Scientist: What surface does this minibinder cover on its target, the CRISPR-associated endoribonuclease Cas2 from Chloroflexota?

The target sequence is: MNRVIVTYDITDDKARKKISDCCLDYGLDRHQFSVFSGLLKPIHLRALAKALEPLTETGQVLIIQIAADDWEKRIEIGARP

The 91-residue starting design is: MMDAVLRRLADRRVEAAIAEFRRQGYRGEALREAWQEEKGFVYASIREDYYRYFREEMPSAGYTEEQLIDYSSGRLSAYAQERAQQLFAED

The predicted pose of the binder on its target:
Amino acid sequence: MNRVIVTYDITDDKARKKISDCCLDYGLDRHQFSVFSGLLKPIHLRALAKALEPLTETGQVLIIQIAADDWEKRIEIGARP
Amino acid sequence: MMDAVLRRLADRRVEAAIAEFRRQGYRGEALREAWQEEKGFVYASIREDYYRYFREEMPSAGYTEEQLIDYSSGRLSAYAQERAQQLFAED
């Protein structure tokens, strides 16, 4: 089980909506407007990456796997949404 | 037809997962935390059941894979989360 962050910068509105819906459908939670995080097994992380690939024509998606200790050290600054 | 099937399959998988956590003794915040760690796997099972249903049990409905994906996008998680919240409210 890996903790992952998905962040994206996609200009096409329809593709951007599909990316956010896909992240939600994989059980990730929205952290910021274009940032999702959650726990995924490796097989589901690979499936998510494959599902997002065709949606990247107008930008990029970055997926980062994070060790639990490093995730717990995160600093959140500012108001919550 | 896609809506009713998706809702039924989401309800079934969510109910089973939460019932199993309760049988293991999870309650309250511990139950919610266990659910948060497991929901990605549960959602994957809902997707598999949904596609399998239209491929194997009701192929006569004639939906293409693209139609099934387009309909479930965003709705799968919404229906699953709705059911989970209802079940959490029972405690």

Colleague: It covers the target's helical residues Asp21, Leu24, Asp25, Tyr26 and His44, strand residues Asp29, Leu39 and Leu40, and loop residues Met1, Gly27 and Lys41. Every structure and every effect on binding here comes from a computational prediction, with nothing measured. Each trial is compared with the parent sequence, meaning the best design so far.

Scientist: What happens with Ser73 to Asp and Leu76 to Ile in the binder?

Colleague: Ser73, in a loop, grazes target Asp21 and Asp25, while Leu76, in helix 4, grazes Asp25. The pair gives a predicted loss. Ile76 rests against target Asp25, but Asp73 puts a negative charge near that same carboxylate, so repulsion is a likely cause.

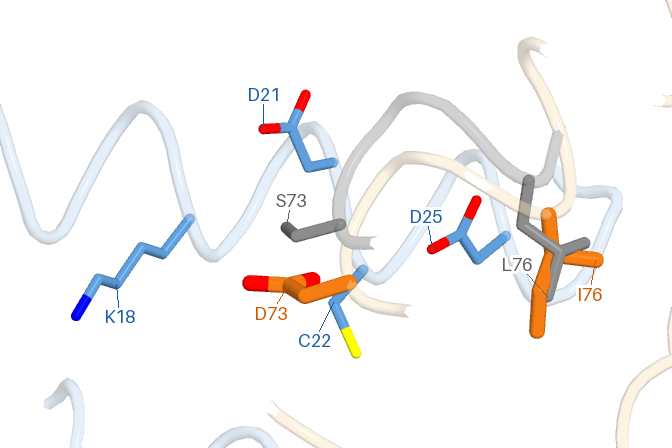
Ser73 to Asp and Leu76 to Ile near target Asp21 and Asp25, with old side chains gray, new ones orange and target residues blue. The close-ups each come from a single predicted structure, whose polar contacts are dashed; only those that persist from model to model count as bonds in the text.

Scientist: How about Ala44 to Asn with Arg47 to Leu?

Colleague: Both are in helix 2. Ala44 touches target His44, while Arg47 hydrogen-bonds to the backbone of target Asp25 and lies against Tyr26. The modelled interface deteriorates sharply. The binder shifts, rearranging other contacts, and Asn44 hydrogen-bonds to the target's His44 and Tyr26 backbone. Leu47 still meets target Tyr26 but cannot donate arginine's hydrogen bond, which may outweigh the new bonds.

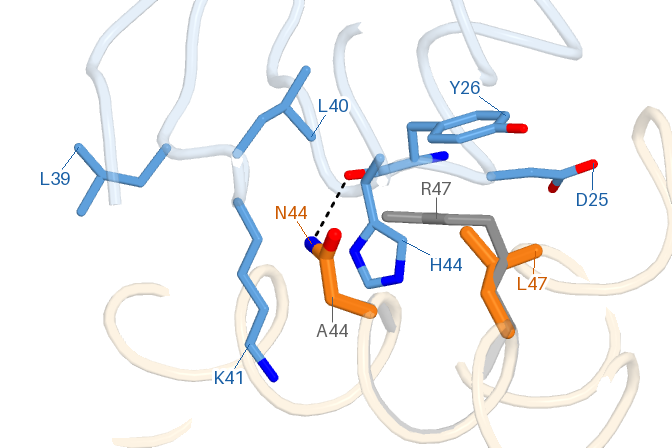
Ala44 to Asn and Arg47 to Leu near target Asp25, Tyr26 and His44, with the old binder overlaid on the new pose.

Scientist: And Tyr43 to Leu, Ser73 to Asn and Ser77 to Trp?

Colleague: Tyr43, in helix 2, covers target Asp25 and Gly27, and Ser73 skims Asp21 and Asp25. Ser77, in helix 4, sits against target Leu24 and Asp25, hydrogen-bonding to the latter through both backbone and side chain. The combination is predicted to be tolerated, leaving the parent sequence in place. Leu43 keeps only the Asp25 contact, and Trp77 loses the side-chain bond. Asn73 bonds to the backbone of target Cys22, possibly compensating.

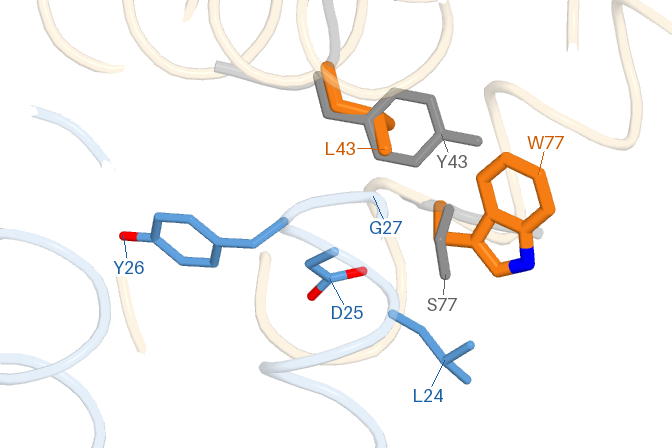
Tyr43 to Leu and Ser77 to Trp beside target Leu24, Asp25 and Gly27.

Scientist: What do Lys39 to Arg and Gly40 to Asp do?

Colleague: In helix 2, Lys39 touches target Gly27 and forms a salt bridge with Asp29, while Gly40 just reaches target Tyr26 and Gly27. Predicted affinity decreases greatly. The binder cannot be placed reliably, so there are no new contacts to read. Perhaps a charged side chain fits poorly in the space glycine leaves.

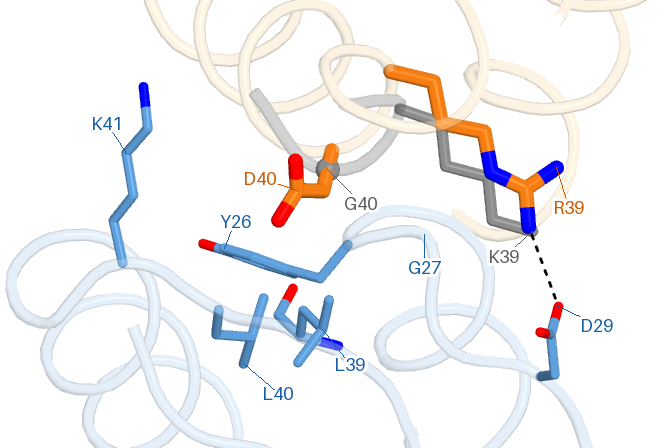
Lys39 to Arg and Gly40 to Asp with target Tyr26, Gly27 and Asp29.

Scientist: What about Phe21 to Leu and Tyr71 to Phe?

Colleague: These sit in helices 1 and 3, neither in steady contact with the target. There is a predicted gain, and both substitutions enter the parent sequence. The new residues make no lasting contact either, and binder Phe41 loses its packing against target Lys41, so the contacts do not explain the gain.

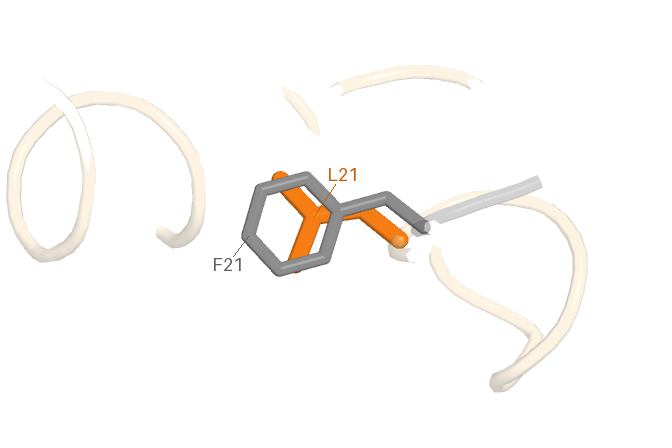
Phe21 to Leu, with no target residue near enough to draw.

Scientist: Suppose we change the binder's own Tyr26 to Leu, along with Trp35 to Tyr and Tyr51 to Leu?

Colleague: The first is in a loop and the others in helix 2, all without persistent target contacts. The modelled interface improves, so all three are carried forward. The replacements also lack such contacts, although binder Tyr43 now reaches target Tyr26. Smaller side chains might let helix 2 settle differently, but no single substitution can take the credit.

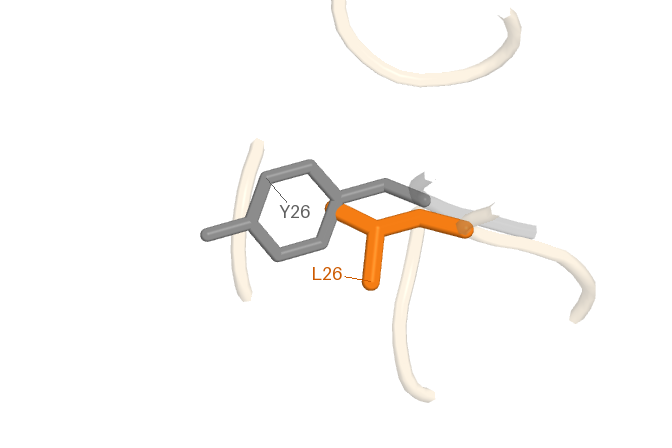
Binder Tyr26 to Leu, with no target residue within drawing range.

Scientist: How does the trial of Tyr43 to Phe, Arg47 to Tyr and Ser72 to Thr go?

Colleague: Tyr43 lies across target Asp25, Tyr26 and Gly27, and Arg47 holds the Asp25 backbone and touches Tyr26. Ser72, in helix 3, brushes target Asp25. This set is predicted to be very damaging, and no dependable pose emerges. Losing arginine's hydrogen bond is plausible as a cause, though the other substitutions may contribute.

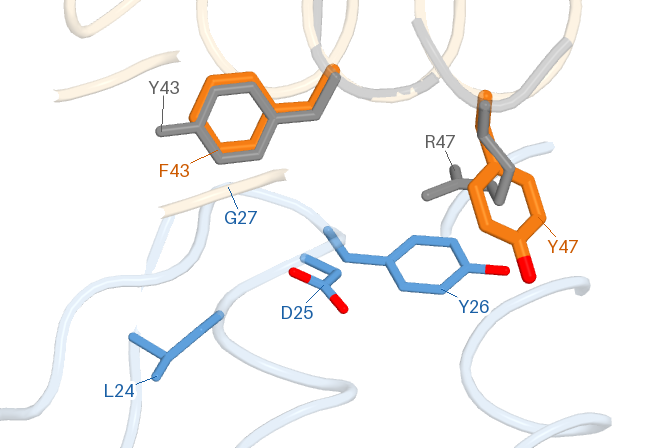
Tyr43 to Phe and Arg47 to Tyr with target Asp25, Tyr26 and Gly27.

Scientist: And Glu29 to Arg with Thr64 to Ser?

Colleague: Binder Glu29, in helix 2, and Thr64, in a loop, have no regular partner on the target. Predicted affinity is essentially unchanged, and neither substitution is kept. The new residues find no partner either, which probably explains why even a charge reversal matters little.

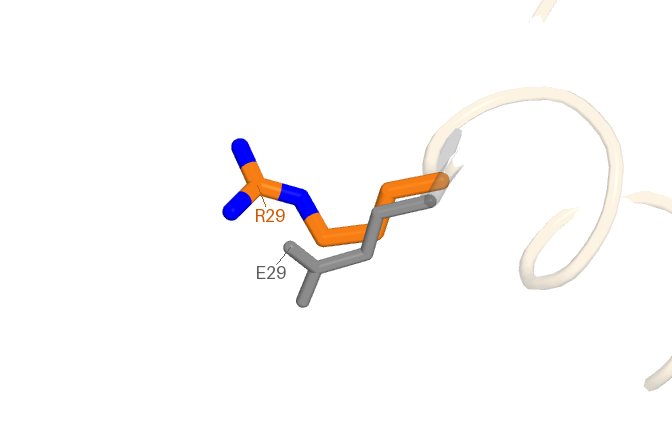
Glu29 to Arg, with no target residue close enough to show.

Scientist: What comes of Arg47 to Val and Ser77 to Phe?

Colleague: Both original residues hydrogen-bond to target Asp25, with Arg47 also against target Tyr26 and Ser77 against Leu24. The result is a large predicted loss. Val47 hardly reaches the target, while Phe77 keeps the packing and backbone bond but lacks serine's hydroxyl. Since an earlier combination tolerates tryptophan at 77, shortening residue 47 is the likelier cause.

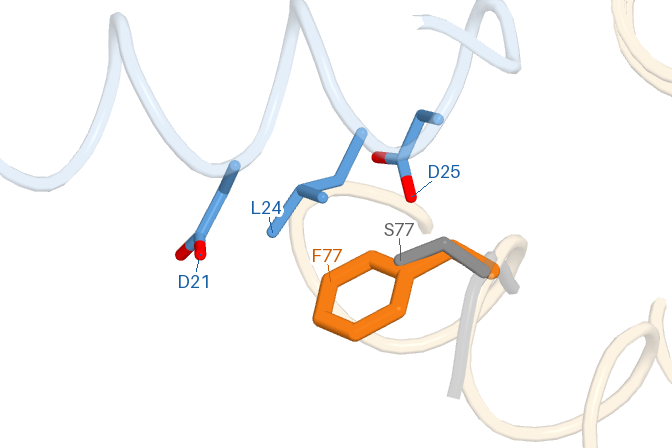
Ser77 to Phe beside target Asp21, Leu24 and Asp25.

Scientist: What about Ala17 to Ile and Phe41 to Asp?

Colleague: Ala17, in helix 1, has no steady target contact, and Phe41, in helix 2, only brushes target Lys41 and His44. Predicted affinity increases, and both substitutions join the parent sequence. Asp41 forms a salt bridge with target Lys41 and a hydrogen bond with His44. Binder Glu37 also reaches target Met1 and binder Lys39 bonds to the Gly27 backbone, while binder Ala44 leaves His44. A carboxylate seems to suit this basic, polar patch better than a ring, though Ile17, still out of contact, could contribute indirectly.

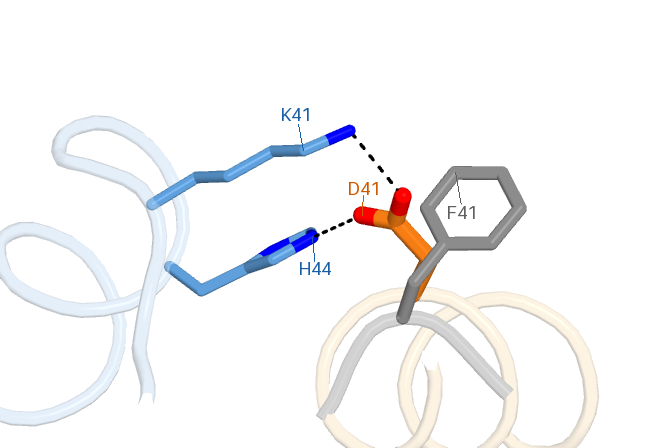
Binder Phe41 to Asp beside target Lys41 and His44.

Scientist: How do Ser73 to Lys, Gly74 to Glu and Ser77 to Met fare?

Colleague: Ser73 lightly touches target Asp21 and Asp25. The loop backbone at Gly74 hydrogen-bonds to Asp25, as does Ser77, which also meets target Leu24. These substitutions are expected to hurt badly, and the binder's placement becomes uncertain. Glutamate may distort a loop that relies on glycine's flexibility, or repel target Asp25, but its effect is not isolated.

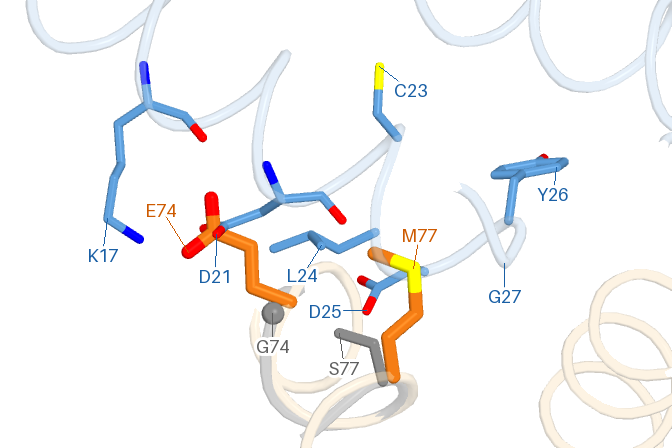
Gly74 to Glu and Ser77 to Met near target Asp21, Leu24 and Asp25, with the variant overlaid on the earlier design's pose.

Scientist: And Glu37 to Phe, Lys39 to Arg and Ser72 to Leu?

Colleague: Glu37, in helix 2, rests on target Met1 and Leu39. Binder Lys39 engages target Gly27 and Asp29, and Ser72 grazes Asp25. The modelled interface holds about level, so the parent sequence stays. Phe37 retains target Leu39 but not Met1, Arg39 reproduces lysine's contacts, and Leu72 remains marginal. Conserving the positive charge apparently suffices here, which points toward Asp40 in the earlier loss involving Arg39.

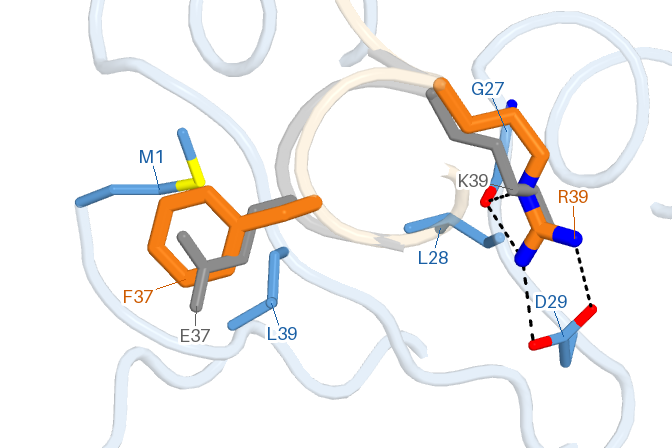
Glu37 to Phe and Lys39 to Arg with target Met1, Gly27, Asp29 and Leu39.

Scientist: What happens with Arg47 to Gln and Ser73 to Val?

Colleague: Arg47 spans the target's Asp25 backbone and Tyr26, while Ser73 skims target Asp21 and Asp25. Predicted affinity decreases steeply. Val73 settles against Asp21, but Gln47 loses the hydrogen bond and scarcely meets Tyr26, and binder Glu37 leaves target Met1. Polarity alone seems insufficient at 47, where arginine's reach or charge may matter.

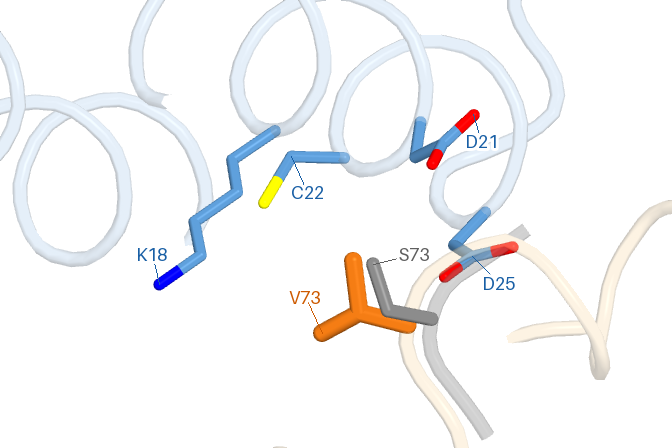
Ser73 to Val near target Asp21, Cys22 and Asp25.

Scientist: What if Glu37 to Asp accompanies Lys39 to Arg?

Colleague: Glu37 again starts against target Met1 and Leu39, with binder Lys39 bonded to target Gly27 and Asp29. This pair is expected to hurt. Arg39 preserves its bonds, whereas Asp37 reaches only Leu39. The tolerated Phe37 variant also loses Met1, so that alone is no explanation. Aspartate may simply offer too little surface for packing.

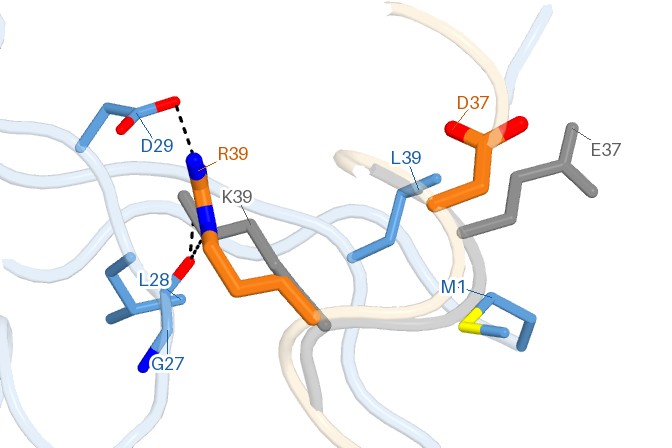
Glu37 to Asp and Lys39 to Arg near target Met1, Asp29 and Leu39.

Scientist: How about Arg47 to Phe with Ser77 to Phe?

Colleague: Arg47 and Ser77 both bond to target Asp25, and lean on target Tyr26 and Leu24 respectively. A large predicted loss follows. Phe77 keeps the packing and backbone bond, but Phe47 makes no sustained contact, suggesting that a ring cannot stand in for arginine.

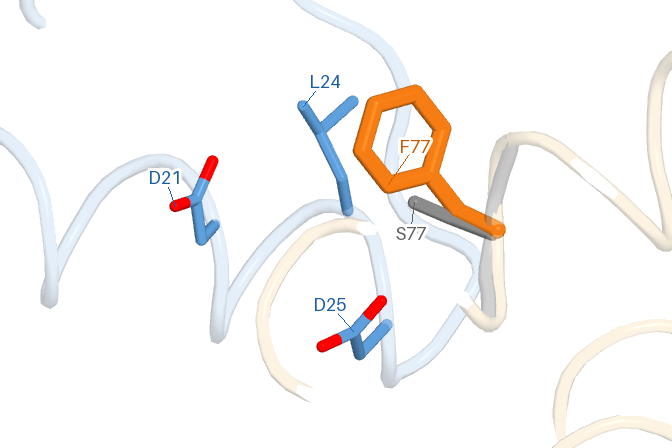
Ser77 to Phe with target Asp21, Leu24 and Asp25.

Scientist: And Arg47 to Tyr, Arg75 to Gln and Ser77 to Thr?

Colleague: Arg47 and Ser77 start with those same contacts, and Arg75, in helix 4, grazes target Asp25. The modelled interface deteriorates severely, leaving no trustworthy pose. Removing Arg47 is again the leading suspect, though the three effects cannot be separated.

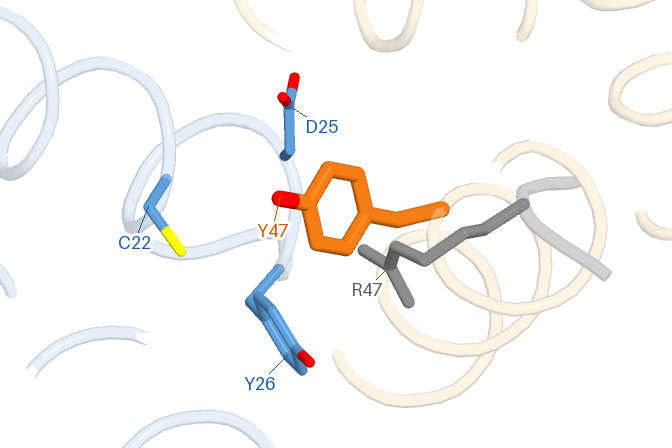
Arg47 to Tyr with target Cys22, Asp25 and Tyr26.

Scientist: Which design comes out best overall?

Colleague: It carries Phe21 to Leu, Tyr71 to Phe, Tyr26 to Leu, Trp35 to Tyr, Tyr51 to Leu, Ala17 to Ile and Phe41 to Asp. It shows a large predicted gain over the start, with a confidently modelled interface.

Its sequence is: MMDAVLRRLADRRVEAIIAELRRQGLRGEALREAYQEEKGDVYASIREDYLRYFREEMPSAGYTEEQLIDFSSGRLSAYAQERAQQLFAED

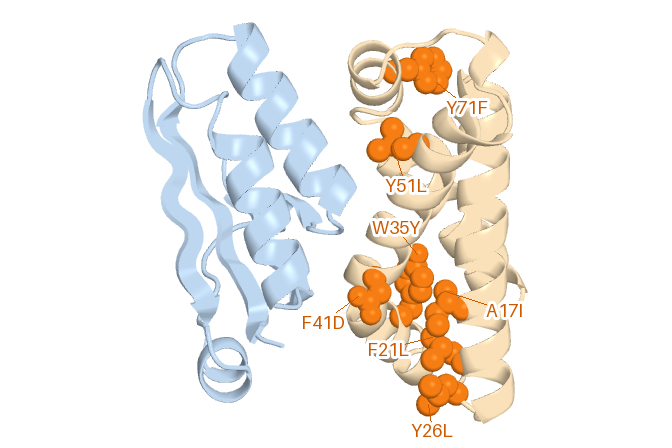
The whole final complex, with the target pale blue, the binder pale orange and side chains that differ from the start as orange spheres.

Scientist: So what does this target want from a binder?

Colleague: The predictions favor surrounding target Asp25 with hydrogen bonds from binder Arg47, Ser77 and the Gly74 backbone, with Tyr43 packed alongside. Arginine at 47 has the strongest support: every trial replacing it gives a large predicted loss, although none changes it alone. Positions 43 and 77 look more flexible, accepting leucine and tryptophan in one combination.

Along helix 2, they favor complementary charges: lysine or arginine at binder 39 for target Asp29, and aspartate at binder 41 for target Lys41 and His44. Binder 37 appears to want more bulk than aspartate offers against target Leu39. Substitutions away from the interface can also bring predicted gains, for reasons the contacts leave open. The predictions argue against giving up Arg47, and against acidic residues at binder 40, 73 or 74, facing the target's stretch from Asp25 to Gly27.